The target is a NIPSNAP domain-containing protein from Aneurinibacillus.

Target sequence: MIFELRKYTAMPGKMPDLLKRFENHTLRLFKKHDMSIVGFWCAEIDDNSADEIFYLLTFKDRNHLETSWNQFFTDEEWIKVKKESEKNGPLVAGVKSTILRTPAFFREGHEERRRE

Starting minibinder: KTISLKDLEKLLDRLFPGNREAKIFFNQVKKKADKPISYDEAIEIFDIIMDARSVEKLKEALEQQ

All structures and binding effects here are computed by a model rather than measured.

Introducing N27K into the starting binder, the first reference, keeps its predicted affinity about the same. Neither Asn27 nor Lys27, in the binder's second helix, holds a steady contact with the target, so the added charge probably finds no partner. The swap is not kept.

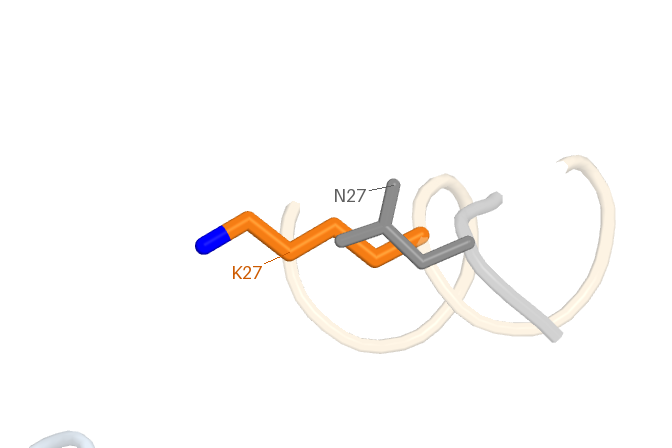
N27K, with no target residue near enough to draw; close-ups show old side chains in gray, new ones in orange and target residues in blue. Throughout, dashed lines are the polar contacts of just the one model drawn; only those that persist from model to model count as bonds in the text.

The D51N variant is classed as strongly affinity-reducing in the prediction. The binder's Asp51 sits in a loop against the target's Val92, Ala93 and Gly94, and with Asn the model cannot place the binder reliably. The two side chains are similar in size, which suggests that the carboxylate matters, although Asp51 shows no salt bridge.

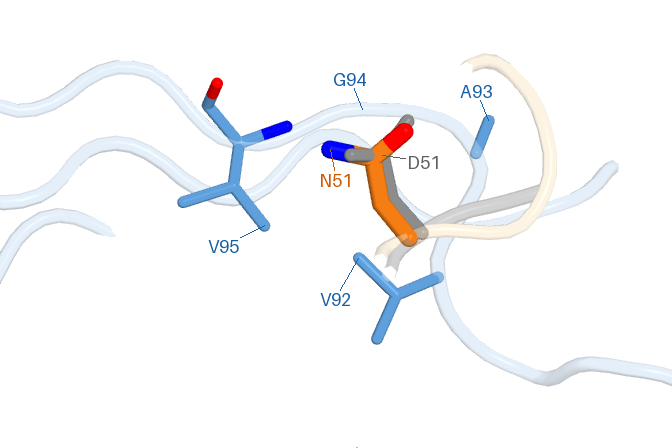
D51N, laid onto the reference's pose, with target Val92, Ala93, Gly94 and Val95.

Were the binder to take on R20L+E21D+K23R, all in its second helix, the expected result would be better binding. Arg20 pairs with the target's Glu4 and lies against Leu65 and Trp69, but is close to the like-charged Arg6; Leu20 keeps only the nonpolar contact with Leu65. Asp21 preserves the salt bridge to target Arg6, while leaving Phe73 and sitting near Glu4. Arg23, unlike Lys23, bridges to target Glu66, despite nearby Arg62. Elsewhere, binder Gln28 gains a hydrogen bond to target Asn70, and binder Ile48 loses contact with target Lys82 and Lys83. No single swap can take the credit, and all three go into the new reference.

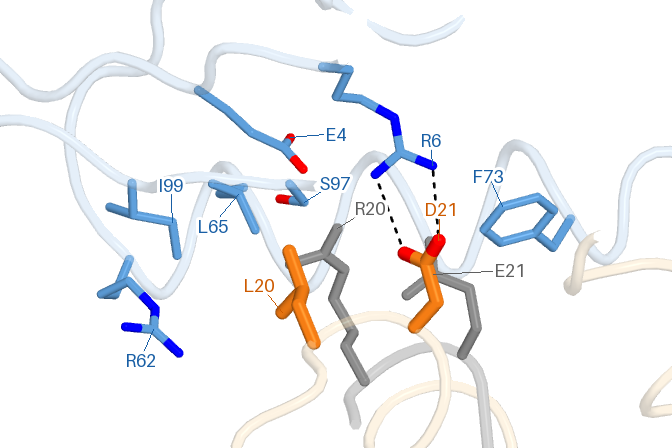
R20L and E21D, with target Glu4, Arg6, Leu65 and Phe73 among the residues drawn.

Our calculations indicate that L20V+I24L+D51T disfavors complex formation. Val20 moves from the target's Leu65 to Ser97 and Ile99, Leu24 trades Phe73 for Glu66 while staying on Trp69, and Thr51 retains only Gly94. Binder Ala52 and Arg53 lose their backbone hydrogen bonds to target Val92 and Ala93, and the Gln28 hydrogen bond goes too. The disturbed backbone pairing is a plausible cause, and the reference stands.

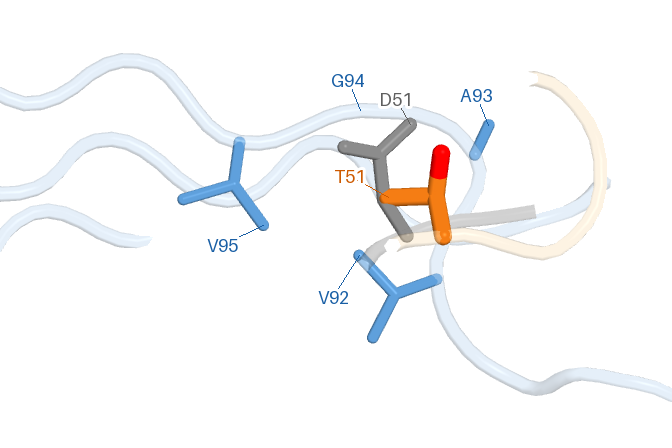
D51T, with target Val92, Ala93, Gly94 and Val95.

When L20Y is introduced into the reference, predicted binding is weakened. The binder's Leu20 rests on target Leu65, whereas Tyr20 rests on Ile99. A large, rigid ring may suit this spot less well than a compact aliphatic side chain, and Leu20 stays.

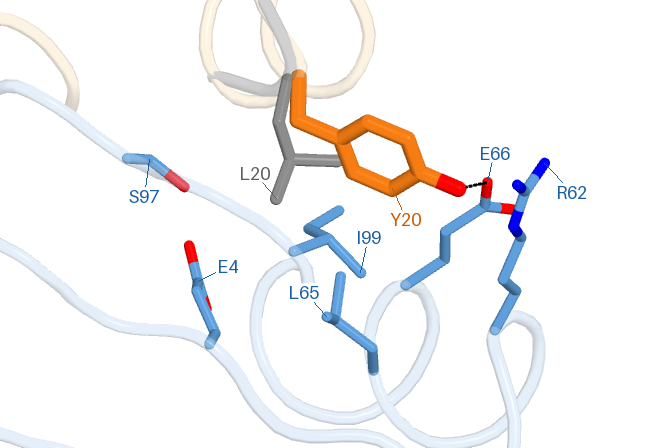
L20Y, with target Leu65, Ile99 and their neighbors.

Taken as a set, L20M+D21L+D47V appears in the model to disfavor binding strongly. Met20 reaches the target's Trp69 as well as Leu65, and Val47, in the third helix, keeps its backbone hydrogen bond to target Lys82. Leu21 lies against target Phe73 but cannot form the salt bridge to Arg6. That lost charge pair may outweigh the added nonpolar contact, though the swaps are not separated.

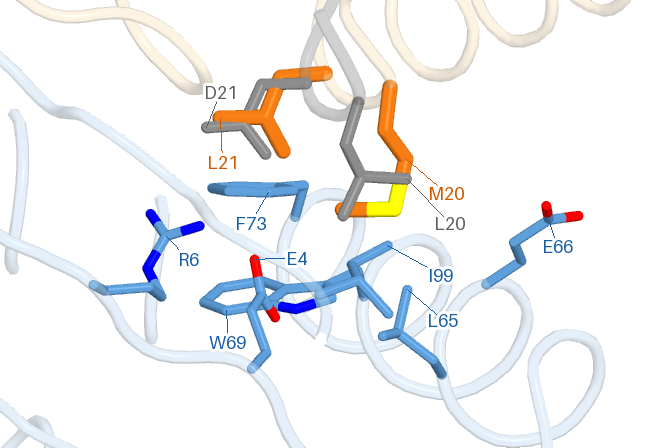
L20M and D21L, with target residues including Arg6, Leu65, Trp69 and Phe73.

Introducing I24Y leaves the binder's computed affinity about where it is. Like Ile24, Tyr24 covers the target's Trp69 and Phe73, and it also reaches Glu66. Meanwhile, binder Leu20 shifts from target Leu65 to Ile99, and the Gln28 hydrogen bond disappears. Gains and losses may cancel, and Ile24 is retained.

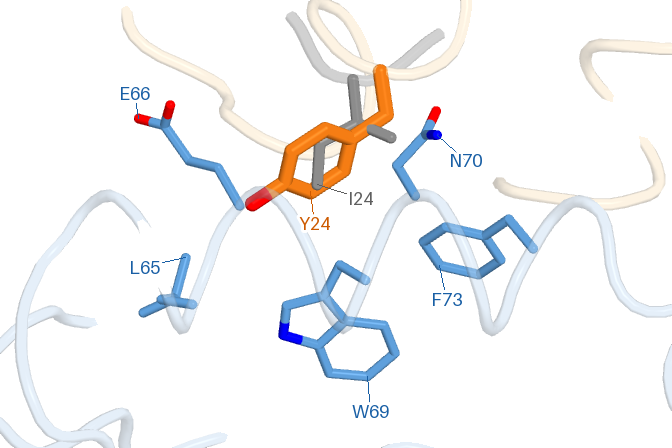
I24Y, with target Leu65, Glu66, Trp69, Asn70 and Phe73.

The prediction places R23Q+I48Y+M50Y among the strongly affinity-reducing variants. In the reference, Arg23 pairs with target Glu66, Ile48 sits against target Ile79, and the loop residue Met50 only grazes target Lys82. The variant has no dependable pose. Two new rings might crowd this region, but there are no contacts to confirm it.

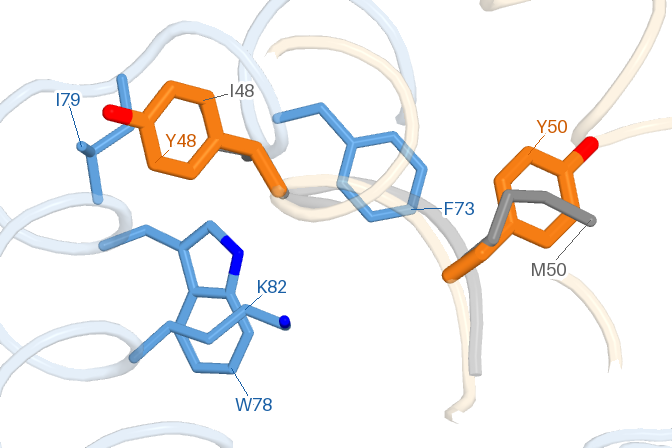
I48Y and M50Y, with target Phe73, Trp78, Ile79 and Lys82.

Were the binder to adopt Q28W+I49F+R53Y, the model would expect a loss of binding. Trp28 stays on the target's Thr74 but gives up the hydrogen bond to Asn70. Phe49 still meets target Phe73, and Tyr53, in the fourth helix, keeps the backbone bond to target Ala93 and rests against that residue. New contacts also appear, including a salt bridge from binder Asp47 to target Lys82, so the contacts do not readily explain the decline.

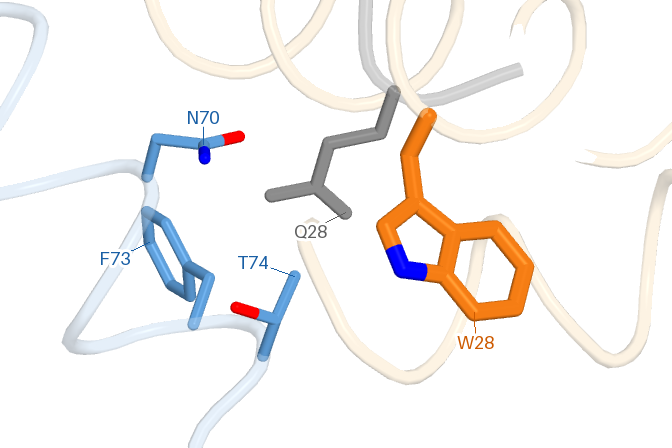
Q28W, with target Asn70, Phe73 and Thr74.

By our calculations, I49M disfavors formation of the complex. Both Ile49 and Met49, in the binder's third helix, lie against the target's Phe73. With the partner unchanged, one can only infer that branched Ile fits the ring better than flexible Met. The reference keeps Ile49.

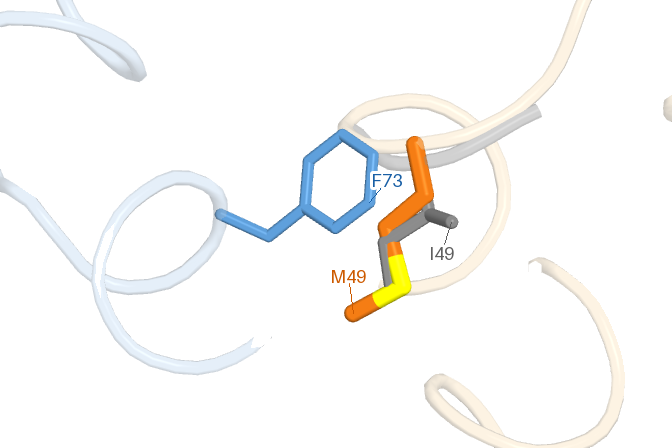
I49M, with target Phe73.

When L20Y+R23N+M50Y is built into the reference, modelled binding is greatly weakened. The swaps replace the binder residues touching target Leu65, Glu66 and, lightly, Lys82, and no trustworthy pose emerges. L20Y is already unfavorable alone. M50Y has now appeared in two variants without a settled pose, which casts suspicion on it without isolating it.

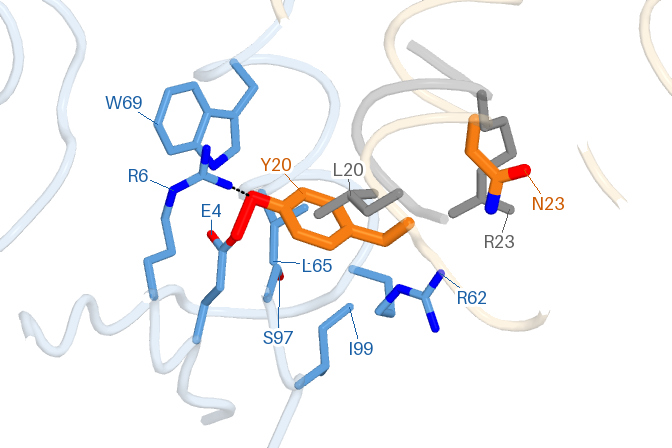
L20Y and R23N, with target residues including Arg62, Leu65, Trp69 and Ile99.

Taken on its own, R23N appears binding-neutral in the model. Asn23 has no lasting target contact, so it loses both the attraction to Glu66 and the repulsion from Arg62, while binder Asp47 gains a salt bridge to target Lys82 and nears Glu86. The Glu66 pairing therefore seems dispensable, and R23N alone does not explain the previous variant's large drop. Arg23 remains in the reference.

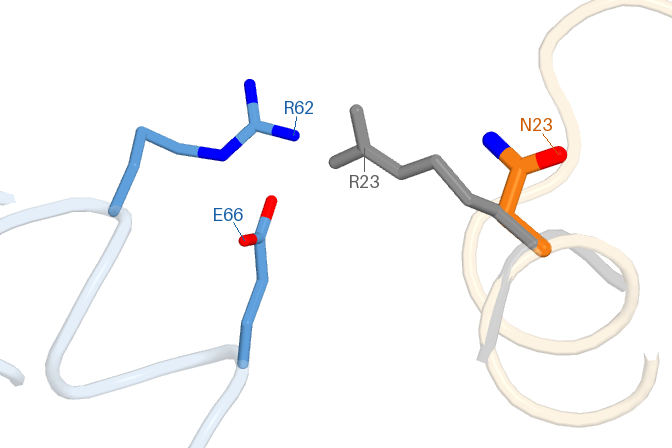
R23N, with target Arg62 and Glu66.

Introducing E44Y into the binder's third helix maintains roughly the same predicted affinity. Glu44 just brushes the target's Lys83, whereas Tyr44 lies against it. A ring can cover the nonpolar stem of a lysine, but this peripheral contact seems to add little, and the swap is set aside.

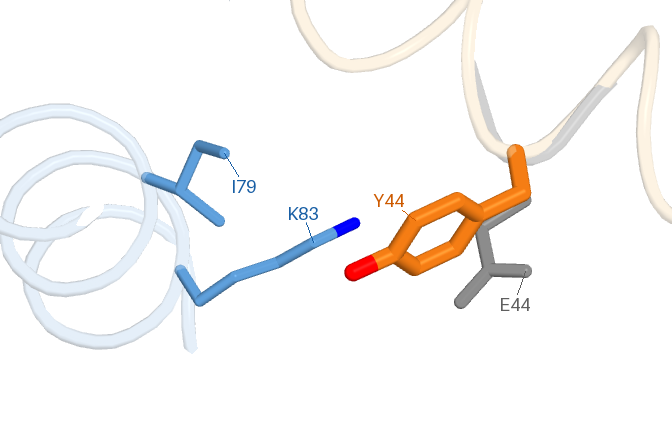
E44Y, with target Ile79 and Lys83.

The Q28I variant is classed by the model as affinity-enhancing. Ile28, in the second helix, gives up the hydrogen bond to the target's Asn70 and stays against Thr74. Elsewhere, binder Glu44 forms a salt bridge with target Lys83, and binder Asp47 approaches the like-charged target Glu86. A compact nonpolar side chain may suit the threonine's methyl group, and the new salt bridge may also help. This variant becomes the reference.

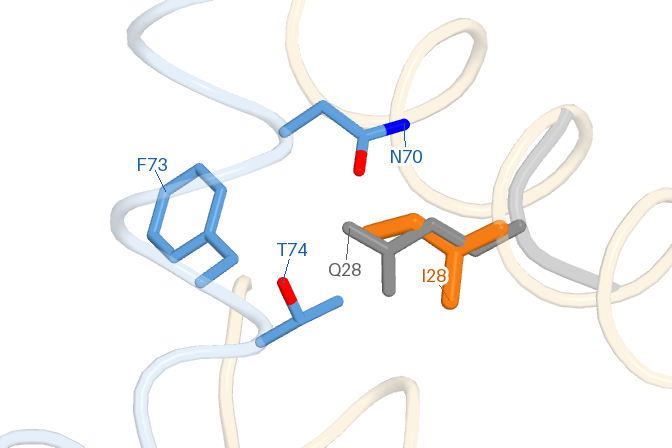
Q28I, with target Asn70, Phe73 and Thr74.

Were the reference to take on R23G+I49F+D51Y, the predicted result would be a large loss of binding. Its contacts at these positions, with target Glu66, Phe73 and the Val92 to Gly94 stretch, give way to an uncertain placement. Glycine can destabilize a helix, but the earlier D51N result makes the loss of Asp51 the likelier cause.

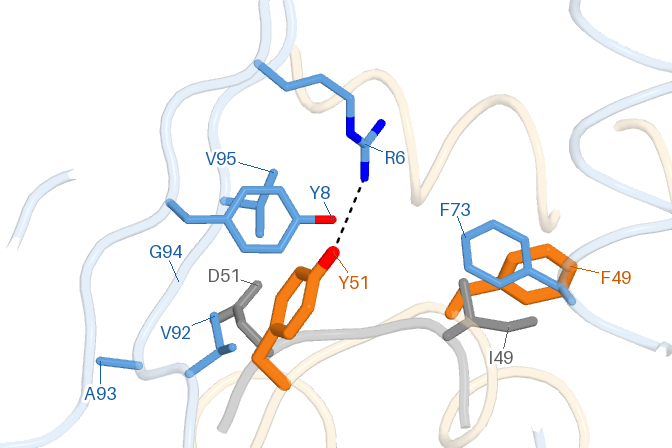
D51Y and I49F, with target residues including Phe73, Val92, Ala93 and Gly94.

Our calculations indicate that E44D+I49R+D51L strongly disfavors the complex. Asp44 shortens the side chain that pairs with target Lys83, Arg49 brings a charge to the position facing target Phe73, and Leu51 removes the loop's carboxylate. Again the model finds no reliable pose. Both Ile49 and Asp51 are sensitive to single swaps, so either replacement could contribute.

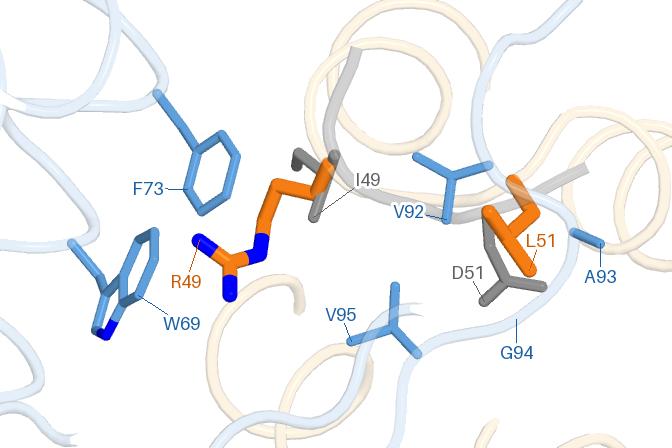
D51L and I49R, with target Trp69, Phe73 and Val92 through Val95.

When L20F is introduced into the reference, binding is predicted to weaken. Phe20 keeps the contact that Leu20 makes with the target's Leu65 and adds Glu66 and Ile99, so touching more residues is not enough. Together with L20Y, this suggests that an aromatic ring fits poorly here whether or not it reaches Leu65. Leu20 stays.

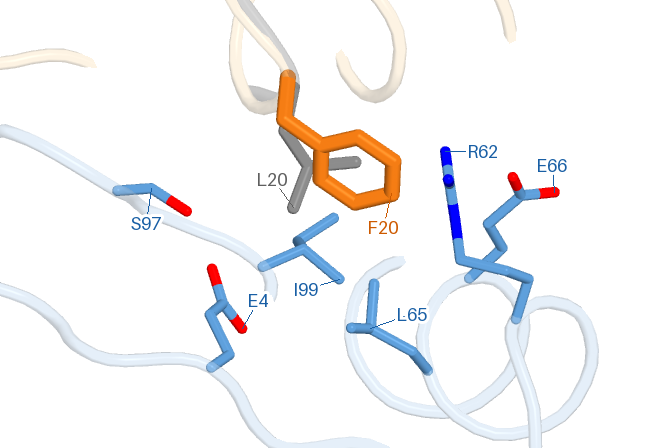
L20F, with target Leu65, Glu66, Ile99 and their neighbors.

The best design overall carries R20L+E21D+K23R+Q28I. It is predicted to bind better than the starting binder, and its interface is modelled with confidence.

Final sequence: KTISLKDLEKLLDRLFPGNLDARIFFNIVKKKADKPISYDEAIEIFDIIMDARSVEKLKEALEQQ

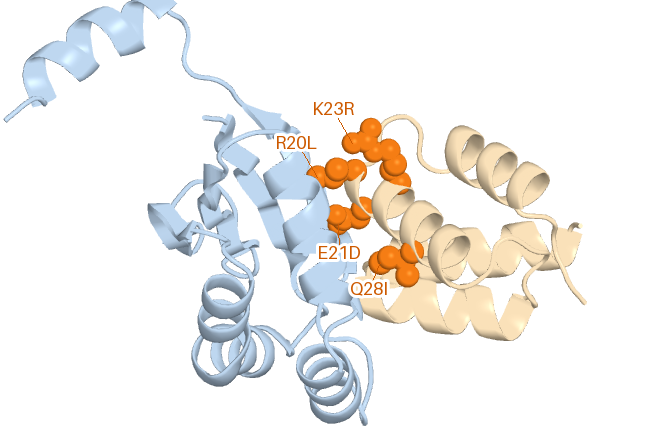
The final complex, with the target in pale blue, the binder in pale orange and side chains that differ from the start as orange spheres.

Against this target, the predictions favor medium-sized aliphatic side chains along its helical surface: binder Leu20 on target Leu65, Ile24 on Trp69 and Phe73, Ile28 on Thr74, Ile48 on Ile79, and Ile49 on Phe73. They also favor keeping binder Asp51 beside the target's Val92 to Gly94, where binder Ala52 and Arg53 make backbone hydrogen bonds; every variant that replaces it fares worse, even with Asn alone. An acidic binder residue at 21, facing target Arg6, looks worth keeping, though it is never tested alone.

The binder's salt bridges from Arg23 to target Glu66 and from Glu44 to target Lys83 seem less essential, and the model tolerates Asn23, Tyr24, Lys27 and Tyr44 without gain. The predictions argue against aromatic rings at binder position 20, Met at 49 and any of the tested replacements for Asp51, and more tentatively against Tyr at 48 or 50.